The target is a LamG domain-containing protein from Micrococcales, and the sequence shown may be a single domain of it. The site lies on strands, loops and helices contributed mainly by the two ends of the chain.

Target sequence: MKLGGSDYVVVPDSPSVGVSGPMTVAAWIRPSSVATQYVVKKAAQGSVDGYEVGLSSGGKVFVRLNQASSGNTFRVDSTSSYPVDGTTWMHVAGVFDGSRVRLFINGVEQGSVAGPGAVGSNALDLFLGAGESGYRPLVGGLDEVGVYSGALTAQQIADLAT

Starting 80-residue minibinder: MPRTLKEIFKEIKNKAREIIEKKYPDEEYSFGIVHMPPEPNPDSEVTRVAVRKIGNKIKLKTLIFRYDPKKKRYVYIEEK

A model of the two together, with the target as the first chain:
Amino acid sequence: MKLGGSDYVVVPDSPSVGVSGPMTVAAWIRPSSVATQYVVKKAAQGSVDGYEVGLSSGGKVFVRLNQASSGNTFRVDSTSSYPVDGTTWMHVAGVFDGSRVRLFINGVEQGSVAGPGAVGSNALDLFLGAGESGYRPLVGGLDEVGVYSGALTAQQIADLAT
Amino acid sequence: MPRTLKEIFKEIKNKAREIIEKKYPDEEYSFGIVHMPPEPNPDSEVTRVAVRKIGNKIKLKTLIFRYDPKKKRYVYIEEK
């Protein structure tokens, strides 16, 4: 799926995407510009806690939980930079196992931090390729998005990234 | 050999595509979200979302799959 900066997907709130315990968010992405961009978000900047996977203006992929209440406390940025050549696909996954938040690129762990007690519950819709109401849209490709109600193992993530 | 999570995901995606293309043959689609437990679980639903590229609005479809322990696979249940 190619996103032109005004395209995004809205998935209505439901128990299947309103995960507050251990969880994983994964996707294939093909970014085409460097900017703050959201791959997956069920949260609102500064106002509603939840979960998100995004691209930073510093060229890194990040996973973050509970930004509204906790800022960057539960955030992992990649050590690898995301490409913007418009042709390279990469697999990204954020994992919360109940204790730690981890980030993977192409099946390779990029780092971890101590996580929250739970991912913030909310009644917001889930957004793919943007944040809430089109906030910070992704420009590029987005494919095979998954929201999992559990922490995938490193091997499961490696399998998805092939 | 046991099916990997990737193989299960591919099977569900292919079935979702088949259902959508049969039901909506004149529409162009992209893939959607899969909610899935790390291990097969008959109490967990799996959702596939098909997205039509039509400019500034994305048509959302939600297909529900559930693990059938007798068939040892996820089976299509309904569209919501």

Every effect described rests on a model's assessment of the interface, so structures and outcomes alike are computed, not measured. Each swap is made in the binder and compared with the parent sequence, the best design so far.

## Design 1: M36L

Binder Met36, on the first strand, rests against target Tyr148. What does M36L do?

Prediction: The swap is neutral, and the parent sequence stays. Leucine also meets Tyr148, so either hydrophobic side chain seems to serve in this setting.

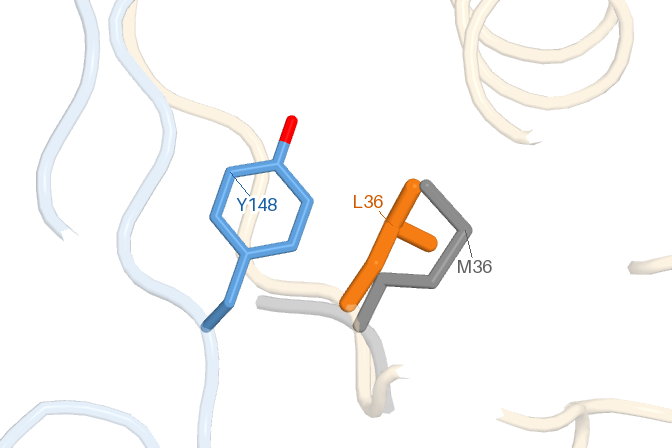
M36L beside target Tyr148, with the old side chain gray, the new one orange and target residues blue. Here and below, any dashes link polar atoms that lie close in one sampled model; the discussion ignores those that don't recur across predictions.

## Design 2: F9P

Binder Phe9, in the first helix, lies against target Glu144. How does F9P fare?

Prediction: It scores below the parent sequence and is dropped. The binder cannot be placed reliably, perhaps because proline lacks the backbone NH that a helix needs.

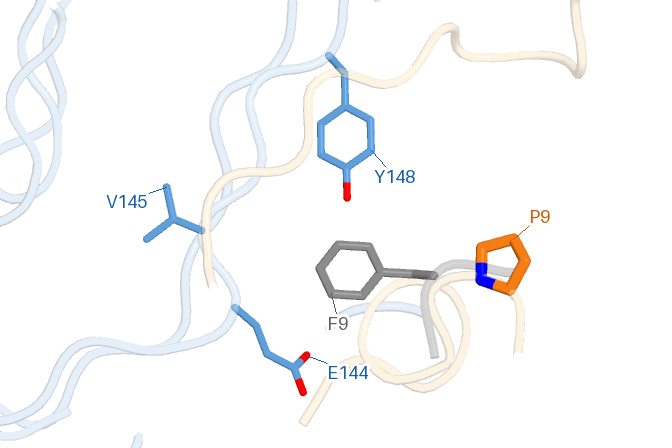
F9P laid onto the parent's pose, near target Glu144, Val145 and Tyr148.

## Design 3: F9K

What if F9K replaces that same aromatic ring next to target Glu144?

Prediction: Predicted affinity increases, and this becomes the parent sequence. Binder Lys9 forms a salt bridge with Glu144, although binder Leu60 leaves target Val11. A flexible polar side chain probably suits this spot better than a nonpolar ring.

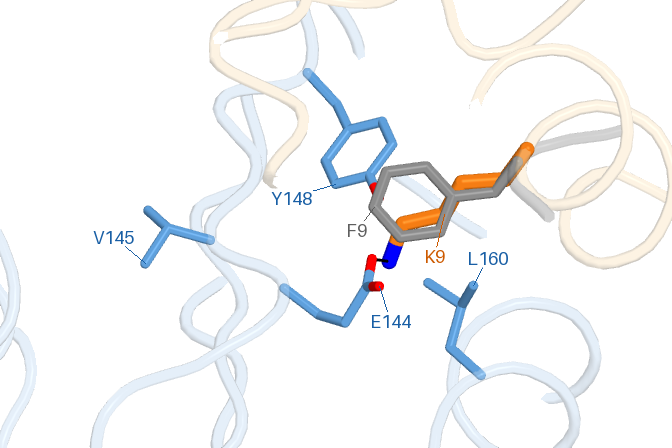
F9K with target Glu144, Val145, Tyr148 and Leu160.

## Design 4: E45Y+V51I

Binder Glu45, in a loop, has no steady partner, while Val51, on the second strand, touches target Met1 and Val9. What follows from E45Y+V51I?

Prediction: The pair scores far below the parent sequence and is discarded. Binder Tyr45 finds no steady partner either, and Ile51 only grazes Met1. Binder Met36 and Pro38 lose hydrogen bonds to target Ser149 and Gln156, while other contacts appear. The binder may have shifted, but neither swap can be blamed alone.

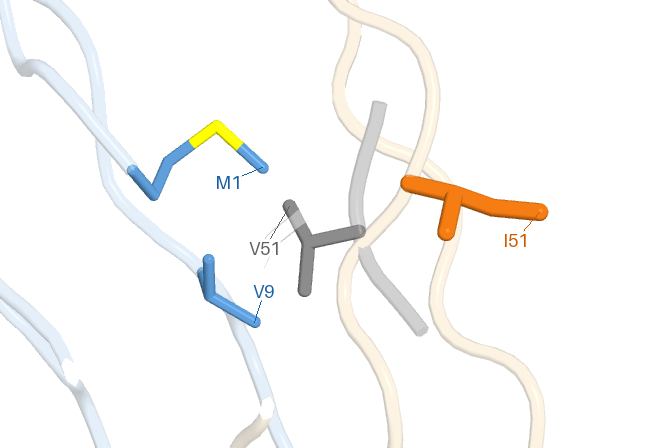
V51I with target Met1 and Val9.

## Design 5: K9E

Binder Lys9 pairs with target Glu144. What happens when K9E reverses the charge?

Prediction: The two score about level, so lysine stays. Binder Glu9 leans on target Tyr148 and hydrogen-bonds to it, while binder Arg48 forms a salt bridge with Glu144. A positive charge at position 9 appears dispensable.

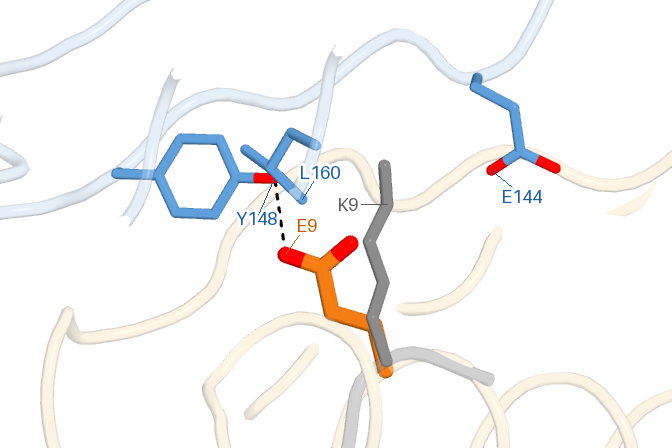
K9E with target Glu144, Tyr148 and Leu160.

## Design 6: L5F

Binder Leu5, in the first helix, nestles among target Tyr148, Leu152, Gln156 and Leu160. How does L5F compare?

Prediction: It is predicted to impair binding and is not kept. Phenylalanine retains the other partners but loses Gln156, suggesting that a rigid ring fits this largely hydrophobic patch less well.

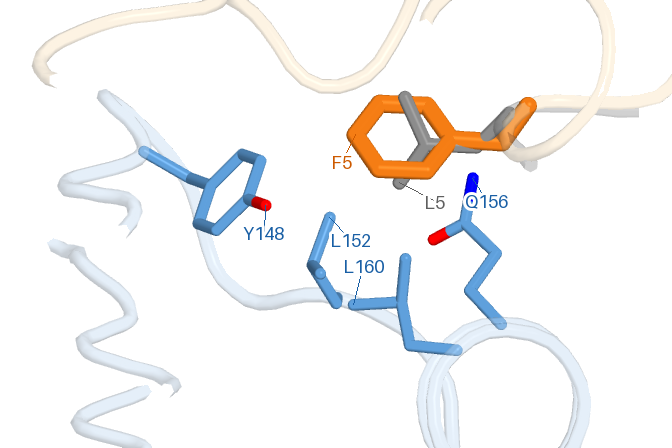
L5F among target Tyr148, Leu152, Gln156 and Leu160.

## Design 7: I33L+K59R

Binder Ile33, on the first strand, only brushes target Val145 and Gly146, and binder Lys59, on the third, has no lasting contact. What does I33L+K59R do?

Prediction: It outperforms the parent sequence in silico, and both swaps carry forward. Binder Leu33 settles against target Val11, Leu128 and Val145, while binder Arg59 remains unengaged. Binder Gly32 and Val34 gain backbone hydrogen bonds to Val145, though some contacts elsewhere go. Better hydrophobic packing may support strand pairing, but this design alone cannot separate the swaps.

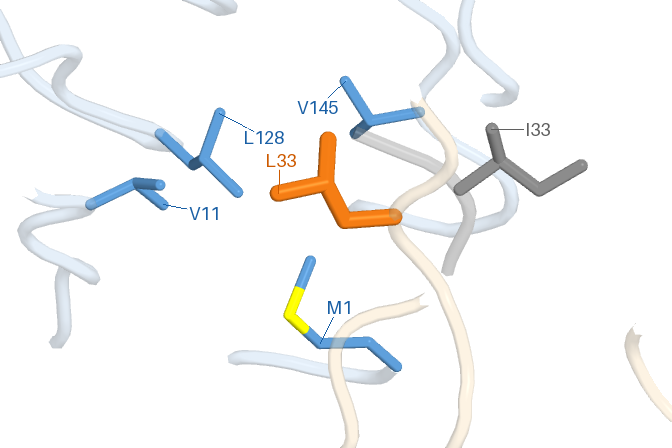
I33L with target Met1, Val11, Leu128 and Val145.

## Design 8: K9E

Binder Lys9 now has a hydrogen bond to target Tyr148 as well as its salt bridge to Glu144. How does K9E fare here?

Prediction: The swap is again neutral and is not adopted. Glutamate contacts Tyr148 and keeps that hydrogen bond, while binder Pro38 and Glu39 lose theirs to target Gln156. Either charge seems acceptable.

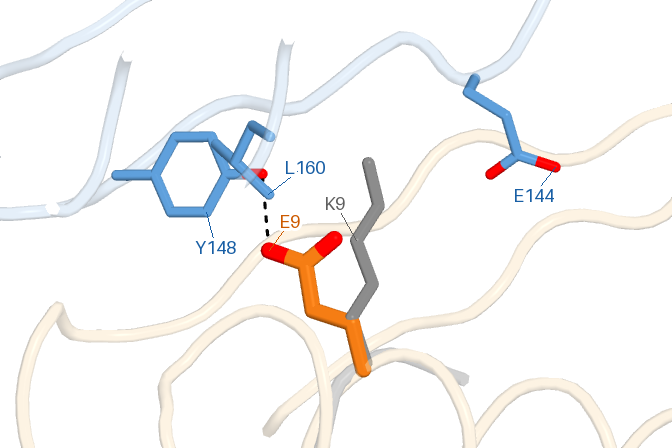
K9E near target Glu144, Tyr148 and Leu160.

## Design 9: L33I

Binder Leu33 sits against target Val11, Leu128 and Val145. What if L33I restores isoleucine while binder Arg59 remains?

Prediction: Predicted affinity decreases, so leucine stays. Isoleucine reaches only Leu128, probably because it branches closer to the backbone. This isolates position 33 and supports crediting leucine in design 7.

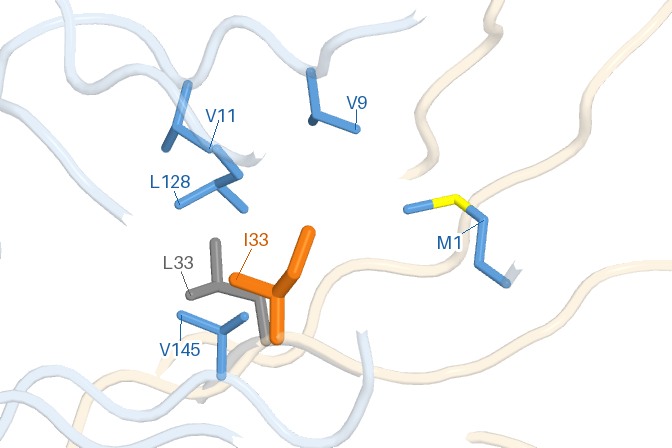
L33I with target Val11, Leu128, Val145 and nearby residues.

## Design 10: K13F+P38E

Binder Lys13, in the first helix, forms a salt bridge with target Glu144. Binder Pro38, in a loop, touches target Ser149, Gly150 and Leu152, and its backbone bonds to Gln156. What comes of K13F+P38E?

Prediction: The pair is predicted to be strongly deleterious and is dropped. No reliable binding arrangement emerges. Losing the charge pair, the loop's rigidity or both could be responsible.

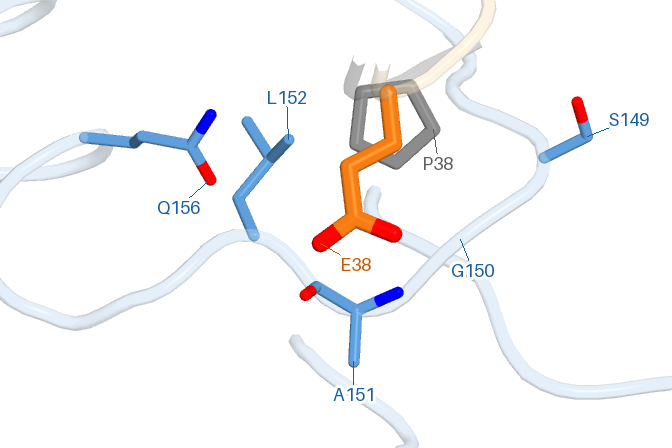
P38E with target Ser149, Gly150, Ala151, Leu152 and Gln156.

## Design 11: P37N

Binder Pro37, in the same loop, makes glancing contact with target Ser149. What is the effect of P37N?

Prediction: It underperforms in silico, and proline stays. Asparagine hydrogen-bonds to Ser149, but among other shifts, binder Pro38 and Glu39 lose their bonds to target Gln156. Proline may matter by shaping the loop for its neighbors.

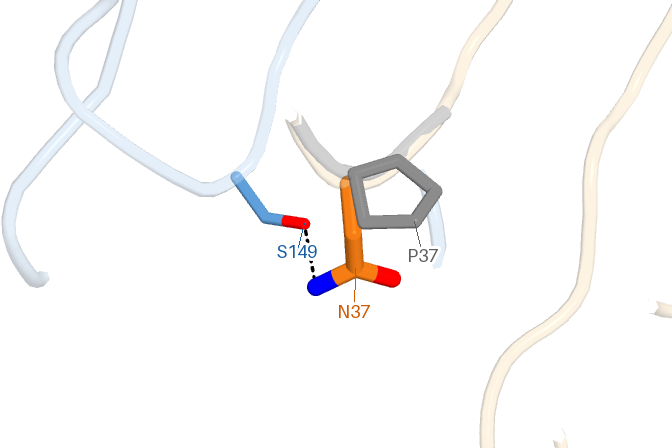
P37N beside target Ser149.

## Design 12: I58N

Binder Ile58, on the third strand, contacts target Val9. How does I58N compare?

Prediction: It scores above the parent sequence and replaces it. Asparagine keeps the contact and adds a hydrogen bond to the backbone of target Val10, while binder Val51 takes over from Leu60 against target Val9. The amide plausibly satisfies an exposed backbone group, which isoleucine cannot do.

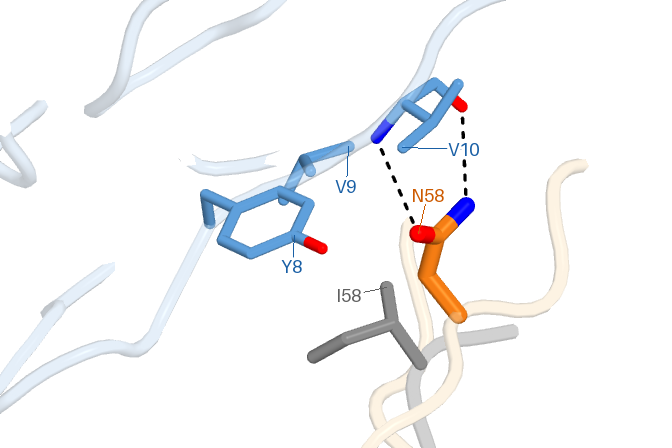
I58N with target Tyr8, Val9 and Val10.

## Design 13: H35I

Binder His35, on the first strand, lies against target Ser16 and Val147. What does H35I do?

Prediction: The swap is predicted to improve binding and joins the parent sequence. Isoleucine keeps those partners and adds target Val17. Binder Gly32 gains a backbone bond to target Glu144, and binder Lys9 reaches target Leu160. A hydrophobic, strand-favoring residue likely suits these valines.

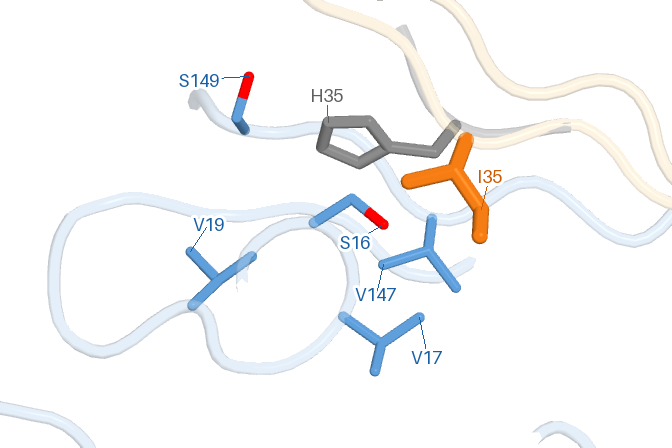
H35I with target Ser16, Val17, Val19, Val147 and Ser149.

## Design 14: K6Y+V34F

Binder Lys6, in the first helix, touches target Leu160 and hydrogen-bonds to Thr162. Binder Val34, on the first strand, pairs its backbone with target Val145 and Val147. How does K6Y+V34F fare?

Prediction: Predicted affinity decreases sharply, and neither swap is kept. Binder Tyr6 loses the bonds to Thr162 and only skims target Asp159 and Leu160, whereas binder Phe34 preserves the pairing. The lost bonds are a plausible cause, but added bulk at position 34 may contribute.

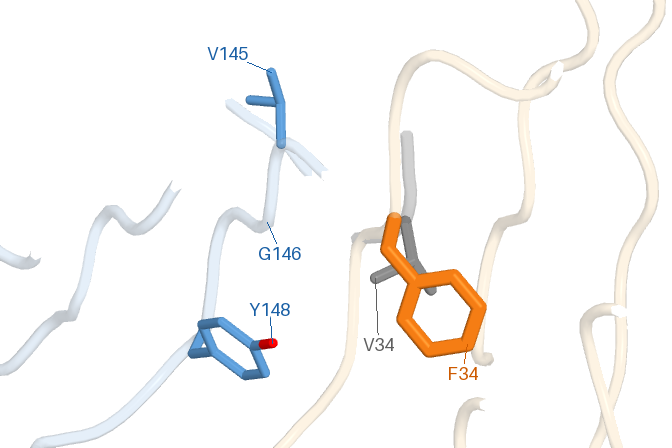
V34F with target Val145, Gly146 and Tyr148.

## Design 15: L60M

Binder Leu60, on the third strand, rests on target Val11. What happens with L60M?

Prediction: It scores below the parent sequence and is set aside. Methionine spreads across target Val9, Val10 and Val11, so the contacts do not explain the decline.

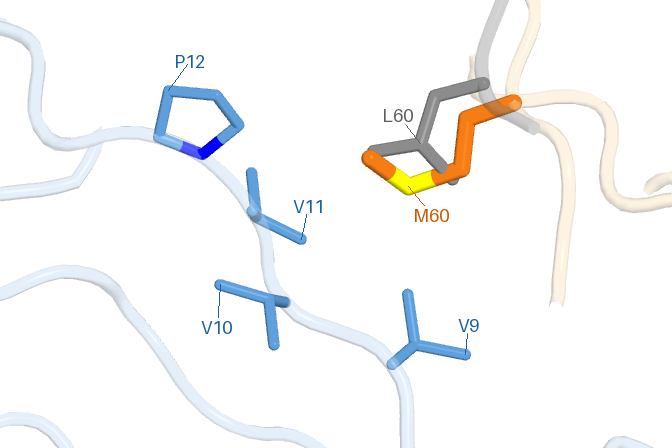
L60M with target Val9, Val10, Val11 and Pro12.

## Design 16: M36L

Binder Met36 still touches target Tyr148, and its backbone now pairs with target Val147 and Ser149. What does M36L do in this parent sequence?

Prediction: It underperforms by a wide margin in silico, so methionine stays. Leucine keeps Tyr148 and Val147 but loses the backbone bond to Ser149. The starting design lacks that bond, which may be why the same swap is neutral there.

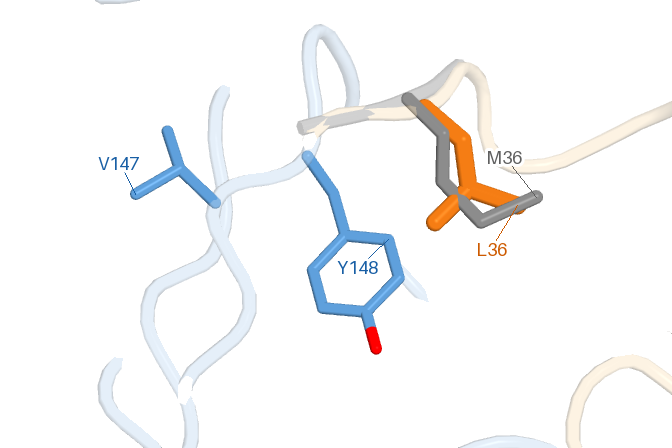
M36L with target Val147 and Tyr148.

## Design 17: L33K

Binder Leu33 contacts target Val11, Leu128 and Val145. What is the effect of L33K?

Prediction: It is predicted to impair binding severely and is dropped. The model finds no dependable placement, probably because burying a charge among these nonpolar side chains is costly.

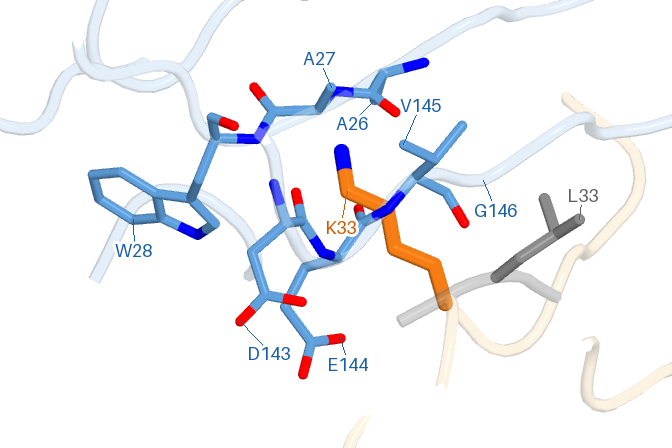
L33K laid onto the parent's pose, with target residues including Trp28, Asp143, Glu144 and Val145.

## What the predictions favor

The best overall is design 13, which carries F9K+I33L+H35I+I58N+K59R. It scores far above the start, and its interface is predicted with confidence.

Final sequence: MPRTLKEIKKEIKNKAREIIEKKYPDEEYSFGLVIMPPEPNPDSEVTRVAVRKIGNKNRLKTLIFRYDPKKKRYVYIEEK

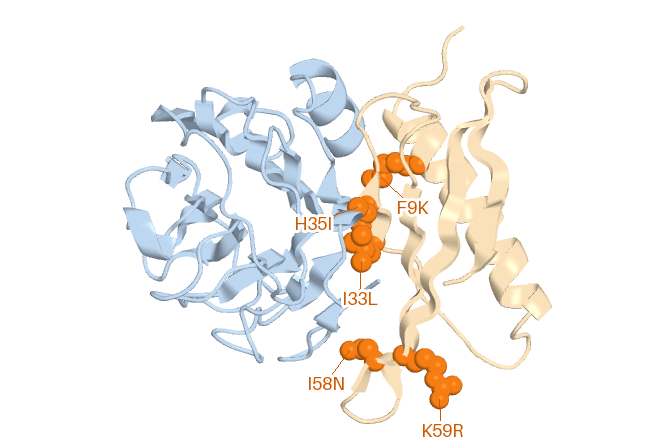
The final complex, with the target pale blue, the binder pale orange and side chains that differ from the start as orange spheres.

The predictions favor a binder whose backbone, at Gly32, Val34 and Met36, pairs with the target from Glu144 to Ser149. Hydrophobic side chains of particular shapes accompany this pairing: binder Leu33 against target Val11, Leu128 and Val145, binder Ile35 against target Ser16, Val17 and Val147, and binder Met36 against target Tyr148.

On the binder's first helix, they favor leucine at position 5 and a long polar residue, lysine or glutamate, at 9. Binder Lys6 and Lys13 supply polar links to target Thr162 and Glu144, though neither is tested alone. Toward the edges, the binder does best with proline at 37, leucine at 60 and asparagine at 58, which bonds to the target backbone (at Tyr8 in the final model).

They disfavor proline at binder position 9, phenylalanine at 5, lysine or isoleucine at 33, and leucine at 36 once the strand pairing has extended. An added contact is no guarantee of higher predicted affinity, so each swap is best judged in its current sequence, along with what it does to its neighbors.